The target is glutaminase from Rathayibacter.

Target sequence: MTSLPEREQAAAGLAEVLTGVIAQLQRRGIDNQAVADLHTPRPLLGFHRKPVMIPVTRAWRLGAVLLGHDGALFATGSVTRAVAPLHANNQSASQEARREIRRAAFDGPFHEGEIVNYRCRRLAIDAAGLAEPGEPLAVRGSEVLLRWAPGLGDQGLMPVARYLADRLDLLETP

Starting minibinder sequence: MKLTEYEGMRKYIREENRIEKLMYEIDDDDLDDENFEKIANELLDLIIEFGGLDPELAELALEVIEERREKQ

Predicted complex (target, then binder):
Amino acid sequence: MTSLPEREQAAAGLAEVLTGVIAQLQRRGIDNQAVADLHTPRPLLGFHRKPVMIPVTRAWRLGAVLLGHDGALFATGSVTRAVAPLHANNQSASQEARREIRRAAFDGPFHEGEIVNYRCRRLAIDAAGLAEPGEPLAVRGSEVLLRWAPGLGDQGLMPVARYLADRLDLLETP
Amino acid sequence: MKLTEYEGMRKYIREENRIEKLMYEIDDDDLDDENFEKIANELLDLIIEFGGLDPELAELALEVIEERREKQ
């Protein structure tokens, strides 16, 4: 368990890293993506009501995390596009669920064709939140770490600053 | 982290980035059928090799390909 001074240092260091990453993404003109909450309303008068996408913010998708333009950090979740679903017969139940979610993105206040991230868990990155950091984050001393792929053990942990630097270094240019 | 694990991570990052980039390129309304099929084939190869590491991105990429082929 890290001490409060260590967590305060970790939170401040992380905030500085994220600010620098945001500035670089903005300078390079890297497009961000929508982040939304998927909400399924309760049935009305016995009728099923379709899910809706409620916009939350815009963020860059950086592998295991999404970084909001406002400095919020999310664990990467599910993804869809705001495009009208095509009619398809003989779909599985899971394919029908994805089609319904895609329709919700299309009907939502998003640009046609854009990527919409949903079921993304907001990560608490202040000193209090870093006492019990959420996956994929971990804290070691005064340093915030990230597990770079699901299913890895502690060997997959690396400093968030280095992970994000590698992500930025490896972004494809036209 | 060992050098081989680090190189594996960087390869994984490059392939994820490539999938995302190709998804945007394949959605270009001005893309002719020959270039569409080239991009779709590369995207499918990446999904086969790496899609198990990010099944959400792989599923999205497959949906993009299906949509474009149905619009042709």

All structures and binding outcomes here are predicted by computation, and none has been measured.

## Variant 1: D54L

D54L is predicted to weaken binding relative to the starting design, which serves as the first template. D54 sits in a binder loop and forms a salt bridge with target R61. Leucine has no charge to offer the arginine and finds no lasting contact of its own, which probably explains the loss. D54 stays.

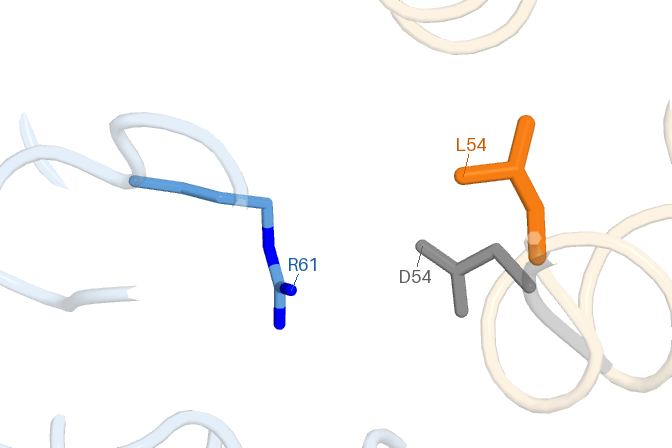
Binder swap D54L beside target R61, with the old side chain in gray, the new one in orange and the target in blue. These views use one predicted model apiece and draw its polar contacts as dashes; the text follows the consensus of the predictions, so the two can differ.

## Variant 2: D54E

With D54E, predicted binding is weaker. Glutamate keeps the salt bridge to target R61, while elsewhere binder E67 loses its contact with target L86. Charge alone seems insufficient in this loop: the longer side chain may reach R61 only by shifting how the binder sits. The template is unchanged.

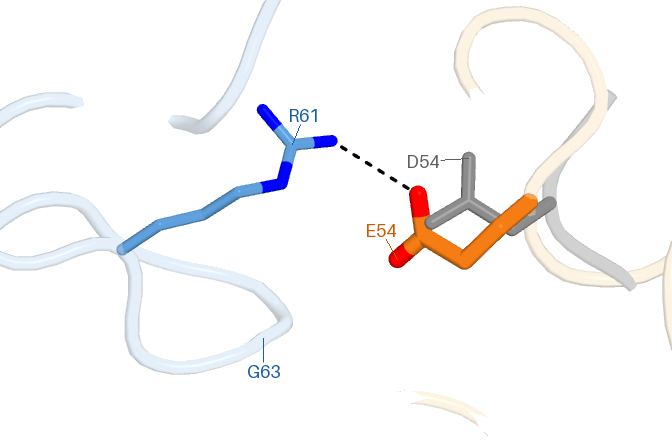
Binder swap D54E, with target R61 and G63.

## Variant 3: R10Q/R18V

R10Q/R18V is predicted to be severely damaging. In the template's first helix, R10 forms salt bridges with target D166 and D169 and lies against L170, while binder R18 pairs with target E172. With both arginines gone, the binder cannot be placed reliably on the target. Lost charge pairing is a plausible cause, but the two swaps cannot be separated here, and neither is kept.

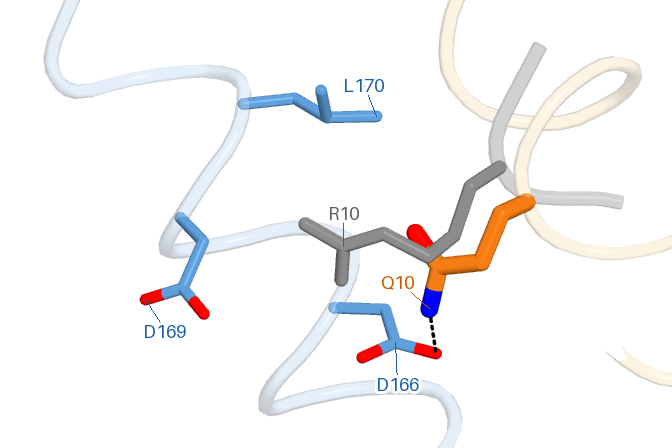
Binder swap R10Q, with target D166, D169 and L170.

## Variant 4: R10D

R10D alone is expected to hurt badly. It puts a negative charge where arginine paired with target D166 and D169, and removes the long side chain that covered L170. Again no dependable binding arrangement emerges, so repulsion can only be inferred. Both variants at this position fit a need for positive charge opposite the acidic patch, and R10 stays.

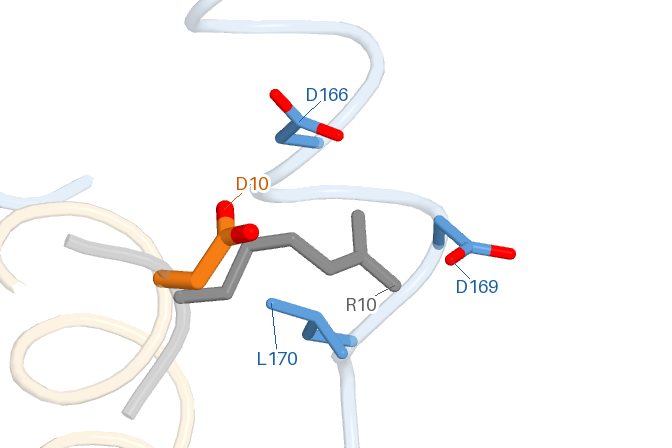
Binder swap R10D, overlaid on the earlier design's pose, with target D166, D169 and L170.

## Variant 5: E15D

Predicted binding is improved by E15D. Position 15 lies in binder helix 1, and neither glutamate nor the shorter aspartate makes a consistent contact with the target, so the contacts do not explain the gain. This variant becomes the template.

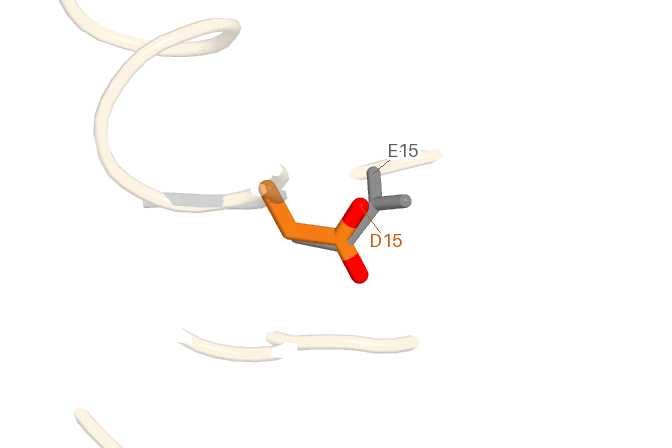
Binder swap E15D, with no target residue near enough to be drawn.

## Variant 6: E16N

E16N is predicted to weaken binding sharply. In the current template, E16 on helix 1 forms salt bridges with target R61 and R167. Asparagine retains only a hydrogen bond to R167, and binder E56 also loses its salt bridge with target R98. A short, neutral amide appears to be a poor substitute for an acid that reaches both arginines. E16 stays.

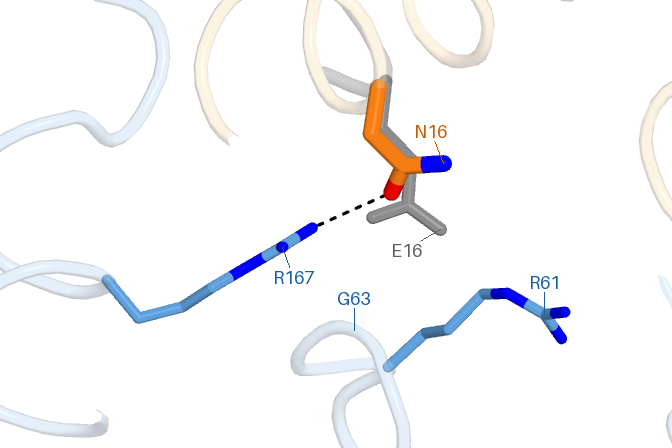
Binder swap E16N, with target R61, G63 and R167.

## Variant 7: I13M

Predicted binding is reduced with I13M. On binder helix 1, I13 rests against target R167 and L170. Methionine keeps these contacts and extends to target Y163 and D166, so the wider reach brings no benefit. The compact, branched isoleucine may simply fit better than a flexible chain, and it remains in the template.

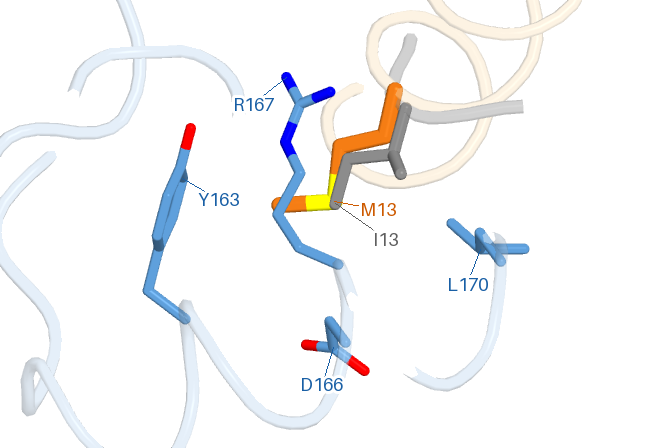
Binder swap I13M, with target Y163, D166, R167 and L170.

## Variant 8: Y24K

Y24K is predicted to be advantageous. The tyrosine, late in binder helix 1, only grazes target Q33 and I115, whereas lysine forms a salt bridge with target D31. The gain likely comes from trading a poorly engaged ring for a defined charge pair. K24 joins D15 in the template.

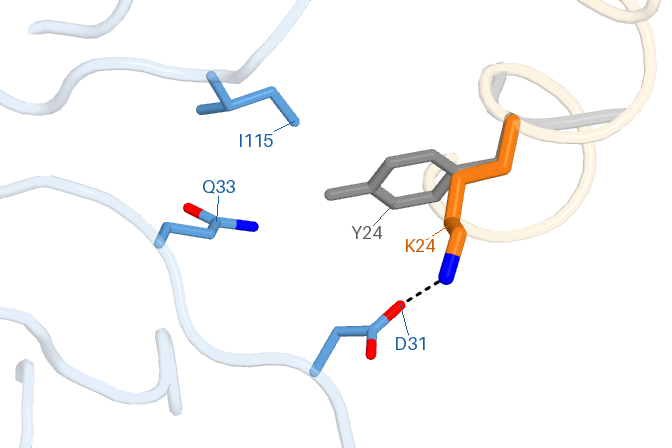
Binder swap Y24K, with target D31, Q33 and I115.

## Variant 9: E20Q/L60F

The pair E20Q/L60F is expected to hurt. On binder helix 1, E20 forms a salt bridge with target R61, while neutral glutamine merely brushes Q33, R61 and I115. On helix 3, phenylalanine at position 60 meets the same target residues as leucine: V79, T80, R81 and I115.

Binder Y12 gains contact with target A149, but binder E56 loses its hydrogen bond to target S78 and binder V64 comes away from target R81. The missing charge, crowding by the ring, or both could be responsible. Neither swap is kept.

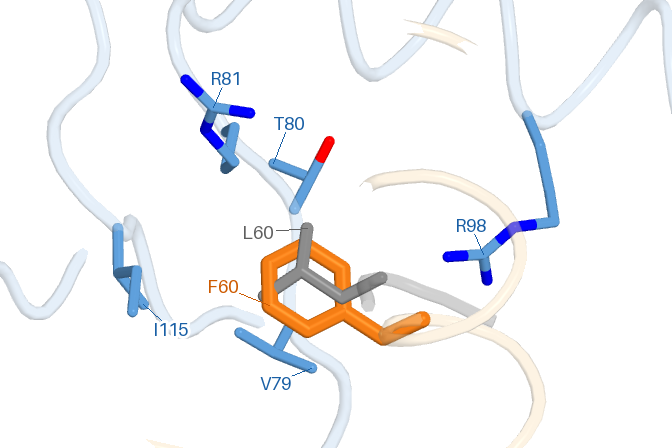
Binder swap L60F, with target V79, T80, R81, R98 and I115.

## Variant 10: E20F/E56D

With E20F/E56D, predicted binding is stronger. Binder position 20 gives up its salt bridge with target R61 and instead lays a ring against R61 and I115, a reasonable match because aromatic faces suit both arginine and aliphatic side chains.

On helix 3, D56 lacks the hydrogen bond that glutamate made to target S78. It still touches that serine, hydrogen bonds to the backbone of target V79 and pairs with target R98. Binder Y12 also picks up target A149. Neither swap can be credited alone, and both enter the template.

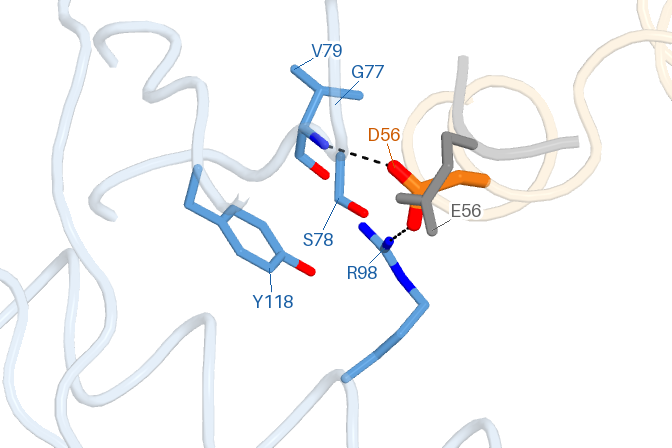
Binder swap E56D, with target G77, S78, V79, R98 and Y118.

## Variant 11: R68K

R68K leaves predicted binding essentially unchanged. Neither basic residue engages the target consistently from this position on binder helix 3, which fits the lack of effect. A new contact between binder M9 and target Y163 brings no evident advantage, and the template keeps R68.

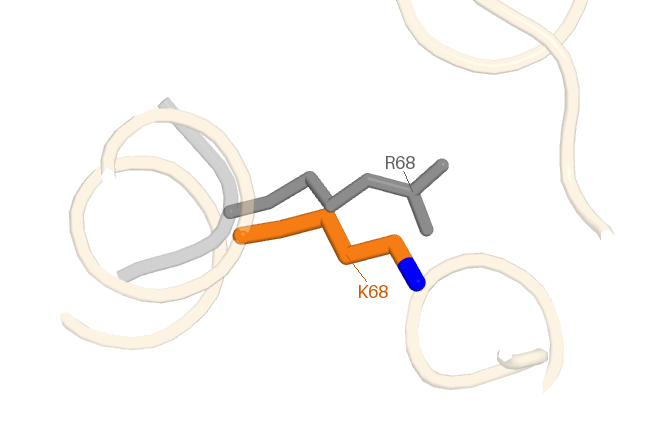
Binder swap R68K, with no target residue near enough to be drawn.

## Variant 12: D56E/E63F

D56E/E63F, both on binder helix 3, is predicted to be damaging. E56 regains the hydrogen bond to target S78 but lacks aspartate's links to the V79 backbone and R98. F63 lies against target V83 and R102, replacing salt bridges with R98 and R102.

Nearby binder acids rearrange: E59 now pairs with target R98, and E67 touches target V83 but loses its salt bridge with R102. Poorer charge pairing across this arginine-rich surface is a likely cause, though each swap's share is unknown. The template keeps D56 and E63.

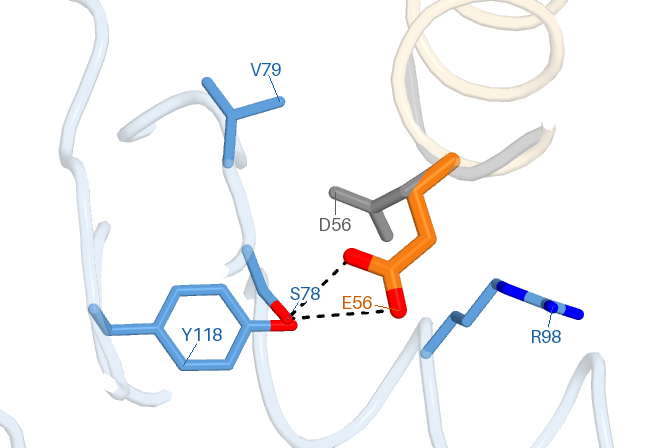
Binder swap D56E, with target S78, V79, R98 and Y118.

## Variant 13: E5N

E5N is predicted to be tolerated, with no clear gain or loss. Near the start of binder helix 1, glutamate and asparagine alike only skim target W148 and Q155, so the charge seems to matter little at this edge. E5 stays.

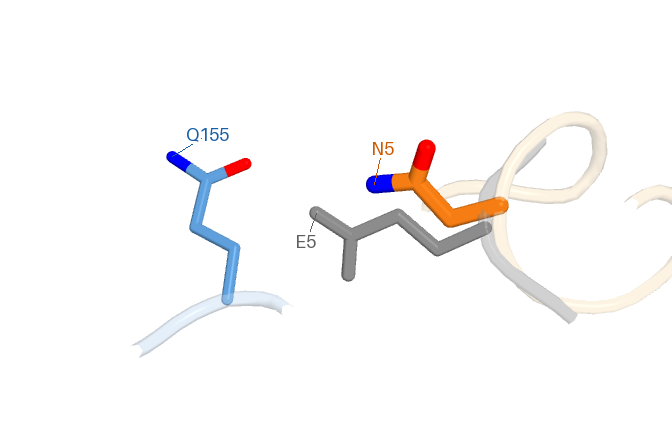
Binder swap E5N, with target Q155.

## Variant 14: L57N

Predicted binding is much weaker with L57N. The leucine, on binder helix 3, makes only glancing contact with target V79. Asparagine forms a hydrogen bond with target R61, and binder D54 loses its salt bridge to that same arginine. The new amide may compete for R61, or the leucine may be needed to support the binder's own fold. L57 is retained.

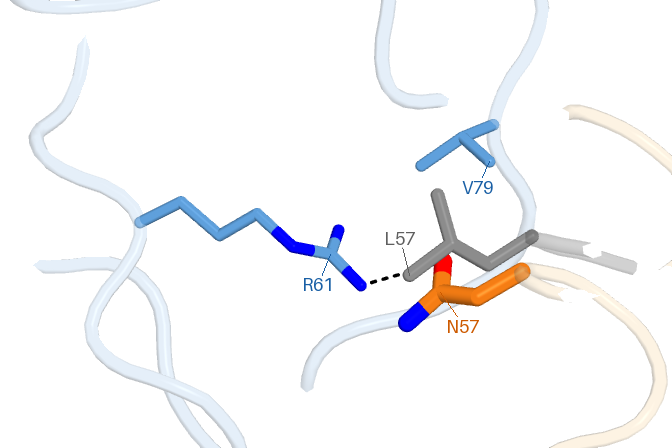
Binder swap L57N, with target R61 and V79.

## Variant 15: E5D/F20E

E5D/F20E is predicted to weaken binding. Binder D5 loses the faint contact that glutamate had with target W148 and Q155. Binder E20 restores the salt bridge with target R61 at the cost of the ring's packing against R61 and I115, and binder M9 gains contact with target Y163.

Since position 5 tolerates asparagine, losing the ring is the likelier cause, although E5D is not tested alone. Neither swap is kept.

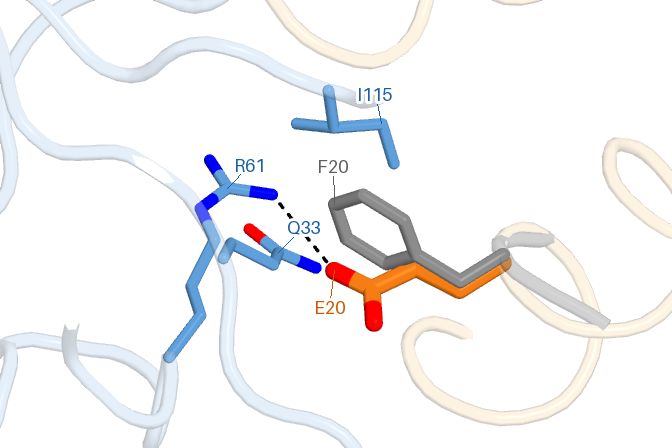
Binder swap F20E, with target Q33, R61 and I115.

## Variant 16: E63P/E66D

E63P/E66D is expected to hurt greatly. On binder helix 3, P63 touches target R102 but cannot make glutamate's salt bridges with R98 and R102, and D66 loses a light contact with target L86. Binder D54 also lets go of target R61, and binder V64 and E67 part from target R81, which gains a hydrogen bond to the backbone of binder M23.

Proline lacks the backbone hydrogen that a helix relies on, so a distortion could explain such widespread changes, though its effect is not isolated. Both swaps are dropped.

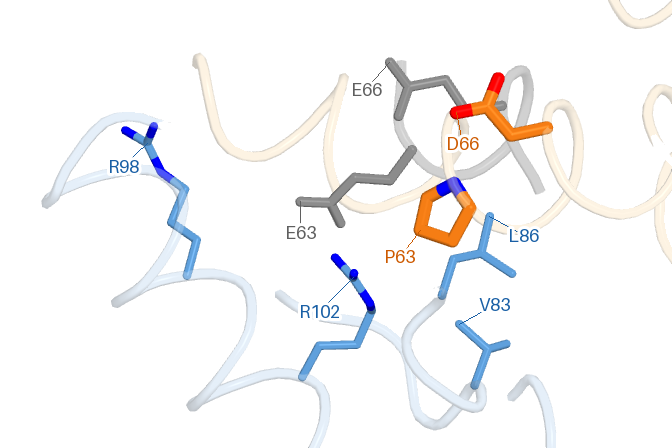
Binder swaps E63P/E66D, with target V83, L86, R98 and R102.

## Final design

The best design is variant 10, which carries E15D/E20F/Y24K/E56D. Its predicted binding is far stronger than that of the starting design, and its interface is modelled with confidence.

Final sequence: MKLTEYEGMRKYIRDENRIFKLMKEIDDDDLDDENFEKIANELLDLIIEFGGLDPDLAELALEVIEERREKQ

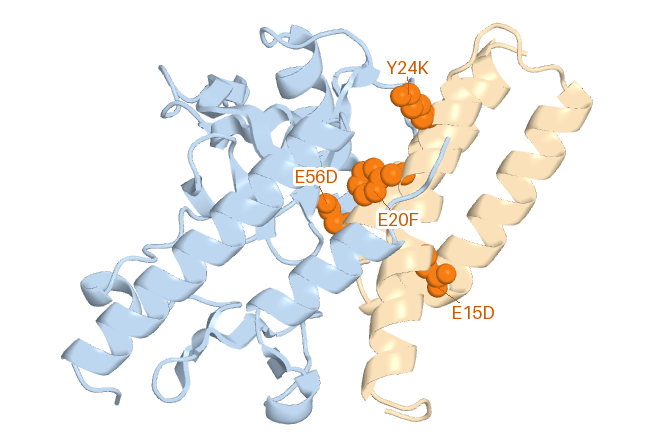
The whole final complex, with the target in pale blue, the binder in pale orange and the side chains that differ from the start as orange spheres.

## What this target wants

Along binder helix 1, the predictions favor charges matched to the target, with compact packing between them. That means arginine at 10 for target D166 and D169, glutamate at 16 for target R61 and R167, and lysine at 24 for target D31. Isoleucine is preferred to methionine at 13, against target R167 and L170. Phenylalanine at 20 appears to suit target R61 and I115, though the evidence comes only from paired swaps. Aspartate at 15 is favored without any steady contact.

In the binder's loop and helix 3, the predictions favor acids facing the target's arginines: aspartate at 54 for R61 and, less certainly, aspartate at 56 for R98 and glutamate at 63 for R98 and R102. Leucine is favored at 57 despite its slight contact, and the best design also keeps leucine at 60, against target V79, T80 and R81.

Binder positions 5 and 68 tolerate E5N and R68K. The predictions argue against reversing the charge at 10, placing asparagine at 16 or 57, and lengthening or removing the acid at 54. Proline or phenylalanine at 63 is probably also best avoided.